The starting design is a nanobody set against a nuclear transport factor 2 family protein from Dyella, possibly a single domain of it. Residues are numbered sequentially along each chain, not by an antibody scheme.

Target: MDAEIALPLLETYAAAWSEPDSVKRLKMLEATWVADGTYYDPHVEVVGHQALADYMQGFQGNVPGGHFVYTTKPDGHHNFFRTHWKLLNEAKATLHVGTSFVQFTEEGRIARVTGFFGEPAAA

Starting design: EVQLVESGGGLVQPGGSLRLSCAASDYRVIIIYMGWYRQAPGKGREFVAAIDLGGNINYADSVKGRFTISRDNSKNTVYLQMNSLRAEDTAVYYCAAISSEDPFKMYWGQGTQVTVSS

The predicted pose of the binder on its target:
Amino acid sequence: MDAEIALPLLETYAAAWSEPDSVKRLKMLEATWVADGTYYDPHVEVVGHQALADYMQGFQGNVPGGHFVYTTKPDGHHNFFRTHWKLLNEAKATLHVGTSFVQFTEEGRIARVTGFFGEPAAA
Amino acid sequence: EVQLVESGGGLVQPGGSLRLSCAASDYRVIIIYMGWYRQAPGKGREFVAAIDLGGNINYADSVKGRFTISRDNSKNTVYLQMNSLRAEDTAVYYCAAISSEDPFKMYWGQGTQVTVSS
Repeated sequence: MDAEIALPLLETYAAAWSEPDSVKRLKMLEATWVADGTYYDPHVEVVGHQALADYMQGFQGNVPGGHFVYTTKPDGHHNFFRTHWKLLNEAKATLHVGTSFVQFTEEGRIARVTGFFGEPAAA
Repeated sequence: EVQLVESGGGLVQPGGSLRLSCAASDYRVIIIYMGWYRQAPGKGREFVAAIDLGGNINYADSVKGRFTISRDNSKNTVYLQMNSLRAEDTAVYYCAAISSEDPFKMYWGQGTQVTVSS
């Protein structure tokens, strides 16, 4: 799967984290994720469109004005991609950074995201 | 849990100055974002100023040139110097922080009242 095809899907997925309209947020996930797709971060495992949309709504309540931007072009092989991101507020202050690994299906839908928070520790 | 304690609020005349401070009490986590929000009666909570993980400073347009944020990383403390205060700056000012461990959890202080009135 080419990065040029993956990027619009990844950008729509990222934008869902800051979409306040619950109907539109769910549609954005339905357009980008398989129905049984799984999201992981260090604190949770979330399965399916509605559960992820609800988790995103909780994020919006916890981090007012928070939104994600990618800081690198996605790169990958086969249907696996790695992405680096910043969490920004409405004034573009950097609140956090991280890395997410994305697995797509052969049909070009997100099946799994595995997120890591912060910079890796130095060796 | 990160605990935030604000201080320095009060009553001041228009054109006056106040200095707010906020100390994070949990020194076991790295605090990568510290900032200030404010909430006037009947209004939503609004961003004021922040210092991010790279040391970059951001201000809301309404306070640029009047407010200065600074941070003492050795004490996990952020300061807000507020000059040329106006009636519209009257609000409860909240300290906010995000630790390195969880970008999805913003910690909030209890708030300190700033009242600008003649």

Nothing here has been measured in a lab: every structure and every outcome comes from computational prediction.

The binder's CDR3 reaches into a group of aromatic target residues. Its Phe104 lies against Trp17, Tyr55, Phe59, Phe68 and Phe117, and its backbone hydrogen-bonds to the target's Asn62. Next door, Pro103 rests on the target's His96 and Phe117. The backbone of binder residues Ser99 and Ser100 bonds to His96, while Glu101 and Asp102 meet the target's His43.

A second patch follows the target's loop and strand from Asn89 to His96. Here the binder's Tyr33 hydrogen-bonds to Asn89 and shares Leu95 with Ile98, while Ile32 touches His96, Phe47 touches Ala91 and Asn58 touches Ala93. Off to one side, framework Trp108 leans on the target's Pro64. Each candidate is made from, and compared with, the best design so far, called the working design.

Introduced into this binder, Asp52→Thr and Asn58→Glu are a predicted setback for binding. In the working design, these CDR2 residues sit by a target loop, Asp52 grazing Thr94 and Asn58 resting on Ala93. The candidate has no reliable pose, so its new contacts cannot be read. A longer, charged glutamate may suit the small, nonpolar alanine poorly, but the two mutations cannot be separated.

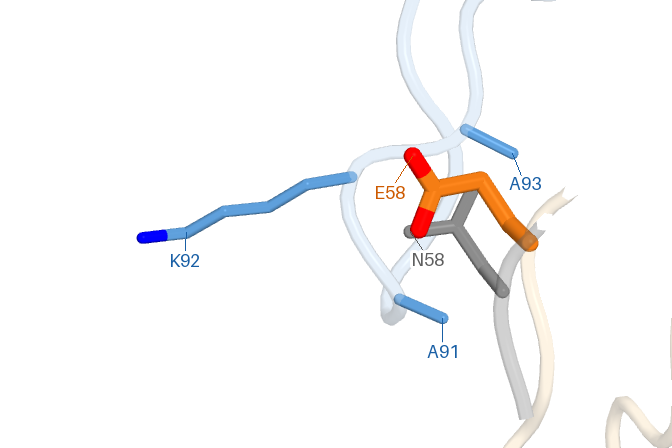
Asn58→Glu near the target's Ala91, Lys92 and Ala93, with the old side chain gray, the new one orange and target residues blue. Each close-up shows one of several predicted models, with close polar atoms joined by dashes; the discussion ignores those that don't recur across predictions.

In complex with the target, the variant with Phe104→Tyr and Met106→Ser is predicted to lose a great deal of affinity. Phe104 starts among five aromatic target side chains, whereas Met106 only brushes Asn62, Val63, Pro64 and Leu95. No dependable pose emerges afterward. Tyrosine adds a hydroxyl that needs room and a hydrogen-bond partner, which the pocket may not offer, and serine gives up a nonpolar side chain. Either could be costly.

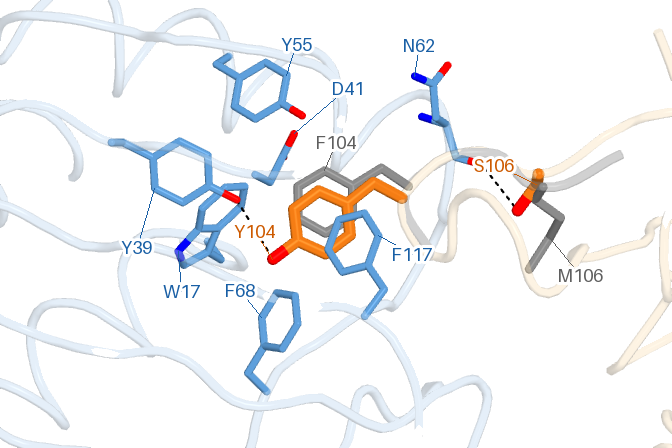
Phe104→Tyr and Met106→Ser, with target residues including Trp17, Tyr55, Asn62 and Phe117.

The computed effect of Asp52→Tyr, Ser100→Lys and Phe104→Val on binding is strongly negative. The candidate cannot be placed with confidence. Valine is much too small to replace a phenyl ring in the target's aromatic pocket, which makes it a natural suspect. However, the candidate also puts a bulky ring beside the target's Thr94 and a positive charge on a residue whose backbone bonds to His96.

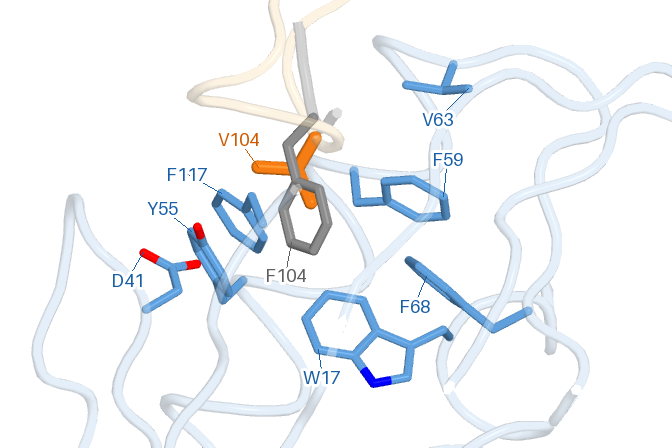
Phe104→Val among the target's Trp17, Tyr55, Phe59, Phe68 and Phe117.

With Asp52→Ala and Pro103→Leu, the predicted interface is far worse than that of the working design. Alanine removes a carboxylate near the target's Thr94, and leucine replaces the ring that lay on His96 and Phe117. The new pose is too uncertain to interpret. Proline restricts the backbone as well as making contacts, so losing it may loosen the loop that presents the binder's Phe104.

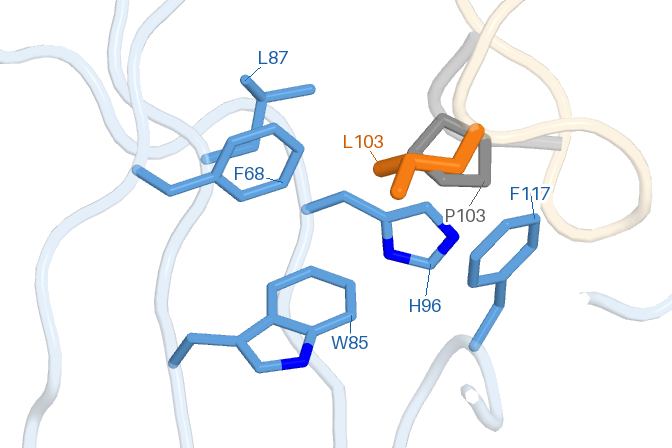
Pro103→Leu beside the target's Trp85, Leu87, His96 and Phe117.

If the binder is given Asp52→Gln and Met106→Leu, it is expected to bind the target much less well. Both original residues touch the target only lightly, Asp52 at Thr94 and Met106 around Val63 and Pro64, yet the candidate has no trustworthy pose. The contacts do not explain so large a loss. A residue can matter by shaping its own loop, and that may be the case here.

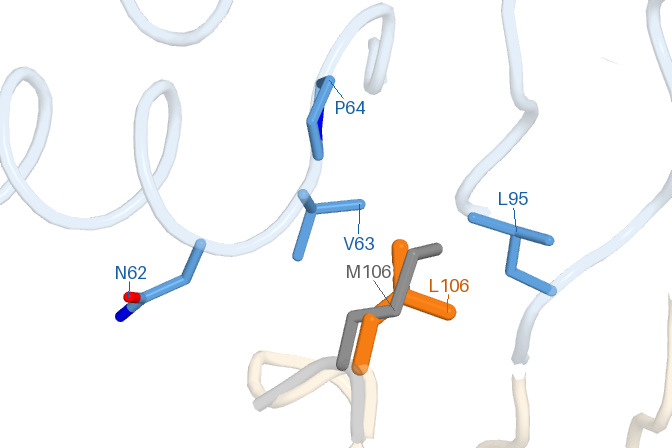
Met106→Leu near the target's Asn62, Val63, Pro64 and Leu95.

Together, Ile98→Pro and Phe104→Leu are a predicted setback. Ile98 had covered the target's Leu95 and Phe104 had occupied the aromatic pocket, but where their replacements sit is unresolved. Leucine keeps the hydrophobic character while losing the flat ring. Proline removes a backbone NH and could bend CDR3 just before the residues that bond to the target's His96.

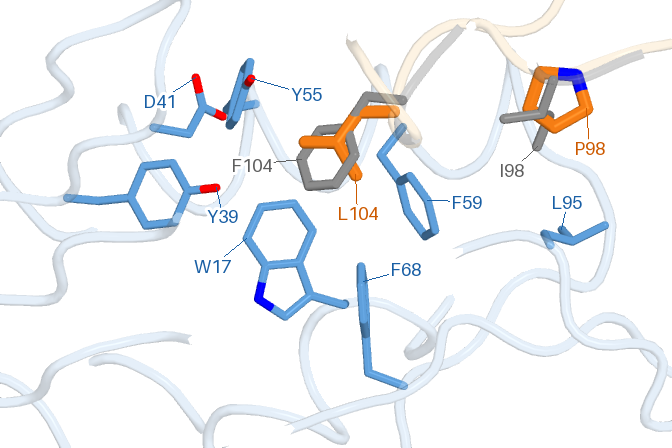
Phe104→Leu and Ile98→Pro, with target residues including Trp17, Tyr55, Phe59, Phe68 and Leu95.

The variant carrying Ile32→Leu, Asp102→Asn and Pro103→Ile has lower predicted affinity. This time the contacts can be compared. Leu32 still touches the target's His96, Asn102 still touches His43, and Ile103 adds Trp85 to its predecessor's partners, His96 and Phe117. More contact has not helped. The cost may lie in losing proline's rigidity, or the negative charge beside His43, though neither is tested alone.

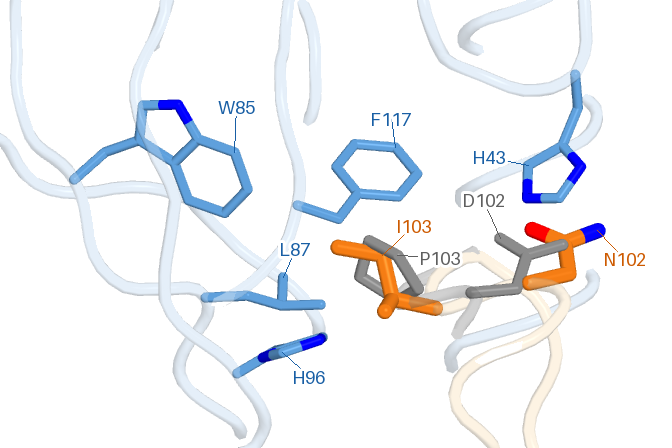
Pro103→Ile and Asp102→Asn, with the target's His43, Trp85, His96 and Phe117.

The modelled effect of Ser100→Asp and Met106→Leu is strongly negative. Ser100 had bonded through its backbone to the target's His96, and Met106 had skimmed the region around Val63. The candidate yields no credible pose. Both candidates containing Leu106 have now fared very badly, which suggests that a branched side chain suits this position less than flexible methionine. Each had a companion mutation, so this remains an inference.

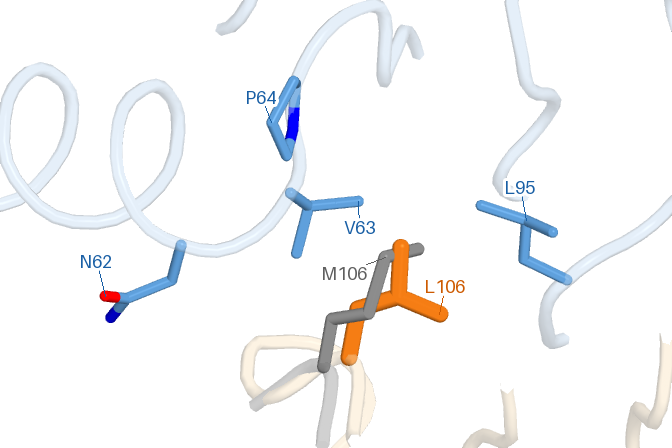
Met106→Leu alongside the target's Asn62, Val63, Pro64 and Leu95.

For Gly54→Phe, the predicted interface is better than that of the working design. Glycine has no side chain and made no lasting contact from this CDR2 position, whereas phenylalanine lies against the target's Lys86 and Thr94. Lysine's hydrocarbon stem and threonine's methyl group both offer nonpolar surface, so the ring probably helps by covering an unused patch. As the only mutation, it earns the credit, and Phe54 joins the working design.

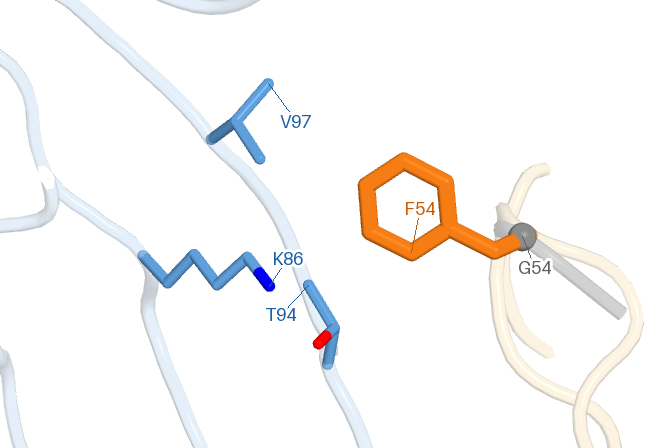
Gly54→Phe with the target's Lys86, Thr94 and Val97.

Given Leu53→Gly, Ser99→Asp and Phe104→Pro, the binder is expected to bind far more weakly. Leu53 had lain on the target's Thr94 and His96, the Ser99 backbone had bonded to His96, and Phe104 had filled the pocket. No convincing pose remains. Two substantial hydrophobic side chains shrink or vanish while a charge arrives near His96, so both patches are probably disturbed. The working design is unchanged.

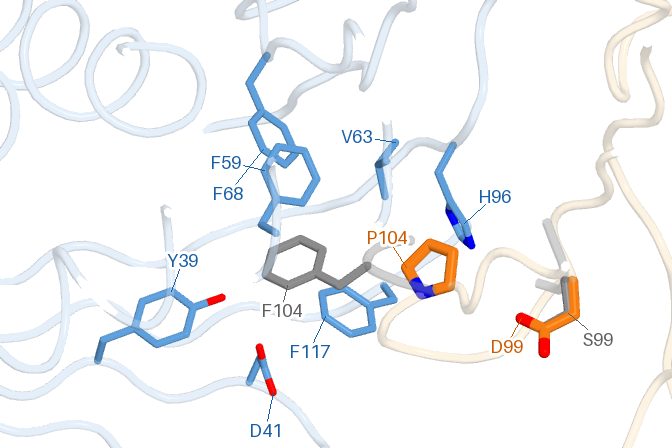
Phe104→Pro and Ser99→Asp, laid onto the earlier design's pose, with target residues including Phe59, Phe68, His96 and Phe117.

Introduced alone, Lys105→Leu is a neutral change for predicted binding. Lysine and leucine each just graze the target's Val63. Although it directly follows the binder's Phe104, this side chain seems to contribute little, whether charged or nonpolar. The working design keeps lysine for now.

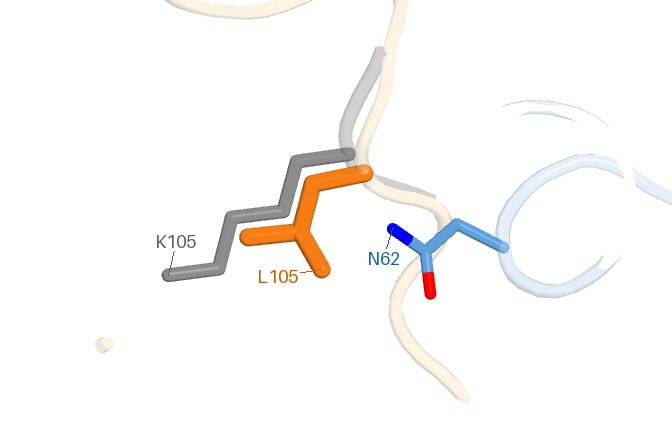
Lys105→Leu near the target's Asn62.

The variant combining Ile32→Thr, Leu53→Phe and Lys105→Leu shows a large gain in predicted affinity. Where Leu53 touched the target's Thr94 and His96, Phe53 extends along Thr94, Leu95, His96 and Val97 and reaches Glu119. It also forms a backbone-to-backbone hydrogen bond with Thr94. Thr32 has only a light touch on Leu95 and His96, in place of isoleucine's firmer contact with His96, and Leu105 stays peripheral.

Other binder residues settle in too: Asp52 meets the target's Ala93, Phe54 gains Val97, and the Met106 backbone bonds to that of Asn62. Since Lys105→Leu was neutral alone, the gain probably comes from positions 53 and 32, perhaps with the smaller threonine letting the broad ring lie closer to the strand. All three mutations are carried forward.

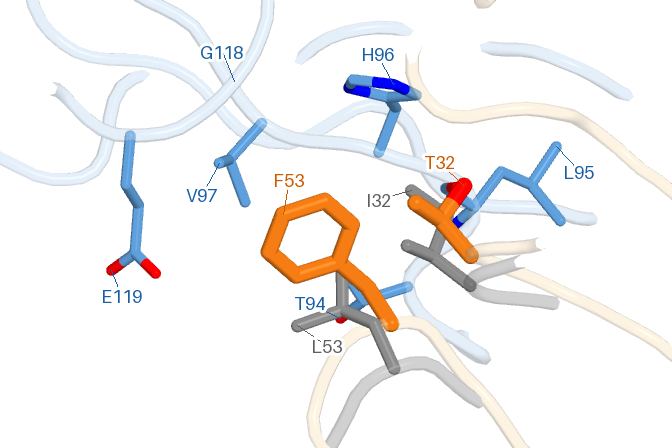
Leu53→Phe and Ile32→Thr beside the target's Thr94, Leu95, His96, Val97 and Glu119.

The computed effect of Tyr33→Phe and Ser100→Glu is positive. Phe33 keeps its contact with the target's Leu95 but, lacking a hydroxyl, loses the hydrogen bond to Asn89. Glu100 retains the backbone bond to His96. Elsewhere, the binder's Phe47 gains contact with Asn89 and a backbone hydrogen bond to Glu90, while the bond from Met106 to the target's Asn62 disappears. Removing the hydroxyl may let the target loop settle against the framework, although glutamate's share is unknown. Both mutations enter the working design.

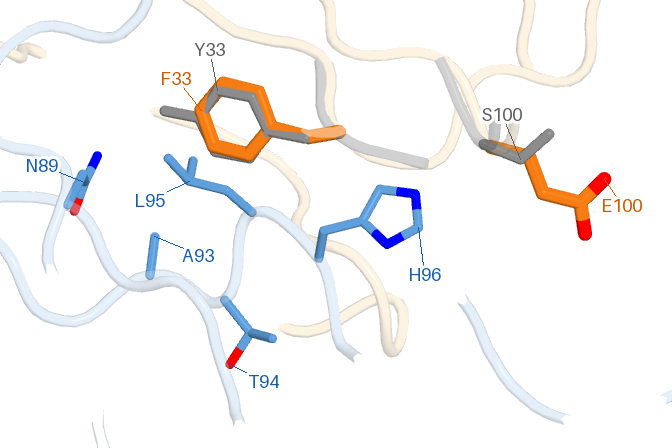
Tyr33→Phe and Ser100→Glu, with the target's Asn89, Ala93, Leu95 and His96.

With Ile98→Val, the predicted interface is about equal to that of the working design. Valine is one carbon smaller and still covers the target's Leu95. The binder's Thr32 picks up a hydrogen bond to the Leu95 backbone and contact with His96, and Phe53 touches Glu119, without net benefit. Either branched hydrophobic residue appears adequate, and isoleucine stays.

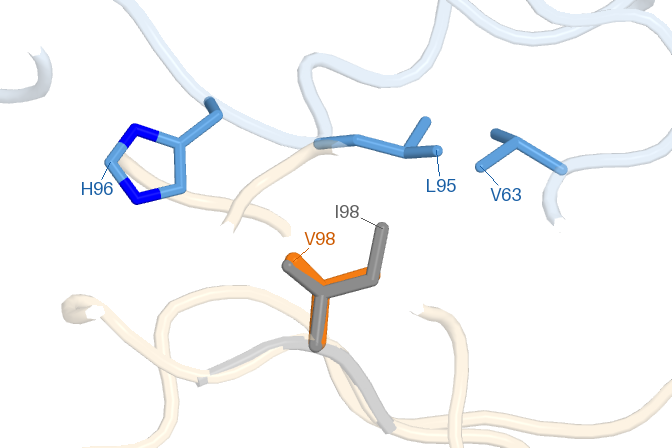
Ile98→Val near the target's Val63, Leu95 and His96.

If the binder is given Ile31→Leu, it is expected to bind much as before. Neither side chain makes sustained contact with the target from this CDR1 position, so little change is unsurprising. The binder's Phe53 again reaches Glu119, apparently to little effect, and the mutation is not kept.

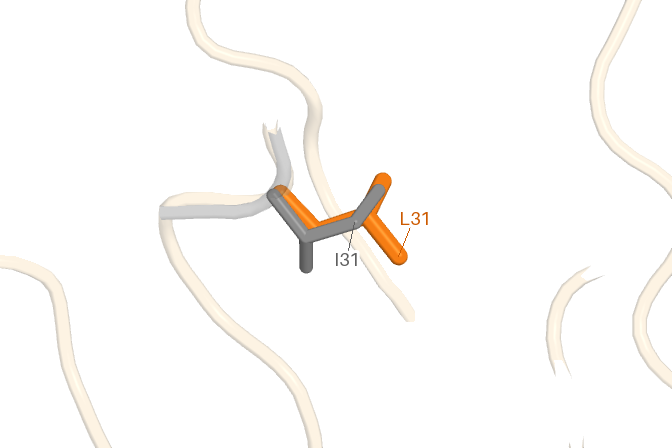
Ile31→Leu, with no target residue close enough to be drawn.

Introduced together, Ile98→Val and Pro103→Phe are a setback for predicted binding. Val98 still rests on the target's Leu95, and Thr32 again bonds to that residue's backbone. Phe103 keeps His96 and Phe117 and adds Asp41, His43 and Trp85, but the binder's Asp102 loses His43 and its Phe47 loses Asn89. Because Ile98→Val was neutral alone, Pro103→Phe is the likely cause. As with leucine and isoleucine here, a larger side chain seems a poor trade for proline's compact, rigid ring. Neither mutation is retained.

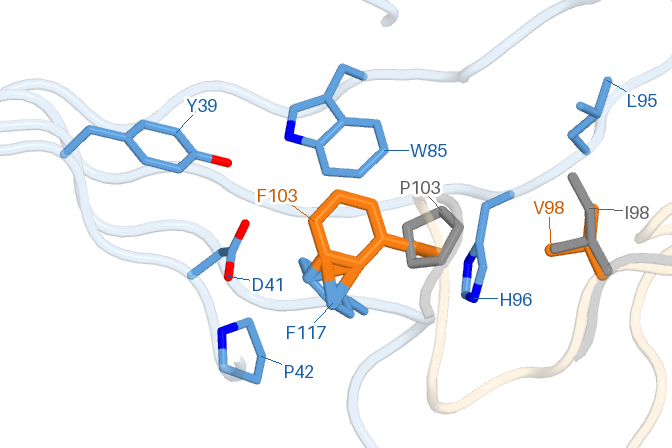
Pro103→Phe and Ile98→Val, with target residues including Asp41, Trp85, Leu95, His96 and Phe117.

The variant with Phe53→Tyr, Tyr59→Phe and Glu100→Gln has about the same predicted affinity. Tyr53 preserves the backbone bond to the target's Thr94 and the contacts from Thr94 to Val97. The binder's Tyr59 had only grazed Ala91, and its replacement makes no lasting contact. Gln100 keeps the backbone bond to His96. Unless opposing effects cancel, position 53 accepts either ring and position 100 does not need a charge. The working design stands.

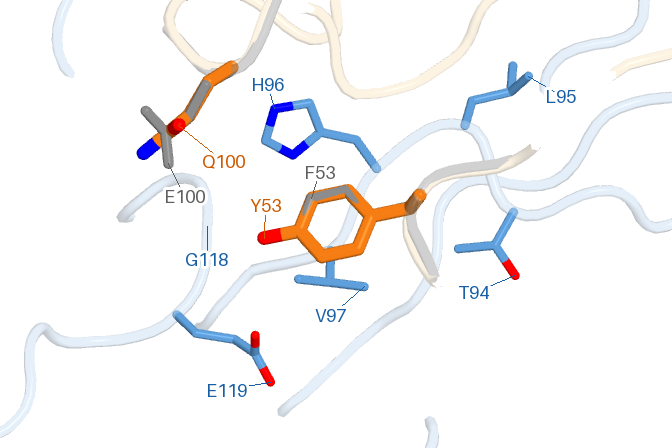
Phe53→Tyr and Glu100→Gln, with the target's Thr94, Leu95, His96, Val97 and Glu119.

The best design overall therefore carries Ile32→Thr, Tyr33→Phe, Leu53→Phe, Gly54→Phe, Ser100→Glu and Lys105→Leu. It is predicted to bind far better than the starting design, and its interface is modelled with confidence. In that model, the binder's Tyr37 hydrogen-bonds to the target's Asn89, and its Asp52 bonds to the backbone of Thr94.

Final design: EVQLVESGGGLVQPGGSLRLSCAASDYRVIITFMGWYRQAPGKGREFVAAIDFFGNINYADSVKGRFTISRDNSKNTVYLQMNSLRAEDTAVYYCAAISEEDPFLMYWGQGTQVTVSS

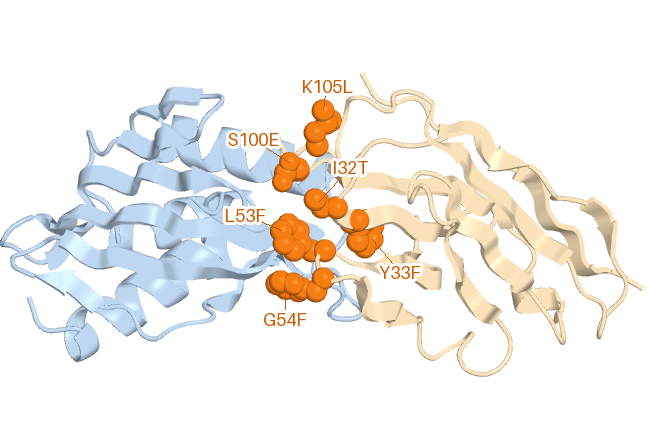
The whole final complex, with the target pale blue, the binder pale orange and the side chains that differ from the start shown as orange spheres.

The predictions favor a binder that holds this target in two places. One is the pocket formed by the target's Trp17, Tyr55, Phe59, Phe68 and Phe117, occupied by phenylalanine at binder position 104. Proline precedes it at 103, and the backbone of residues 99 to 101 bonds to the target's His96 and His43. The other is the target's surface around Lys86 and Asn89 to Val97. Here the predictions favor aromatic rings at binder positions 53 and 54, isoleucine or valine at 98, and phenylalanine at 33 and 47, with a small threonine at 32 in the best combination.

Binder positions 31 and 105 tolerate the substitutions tried, and glutamate or glutamine serves at 100. The predictions argue against enlarging Pro103 or replacing Phe104, and they counsel caution at Asp52 and Met106. Every candidate that altered one of those four fared worse, though always alongside other mutations. Extra contacts appear most useful where they cover open target surface and leave the tip of CDR3 undisturbed.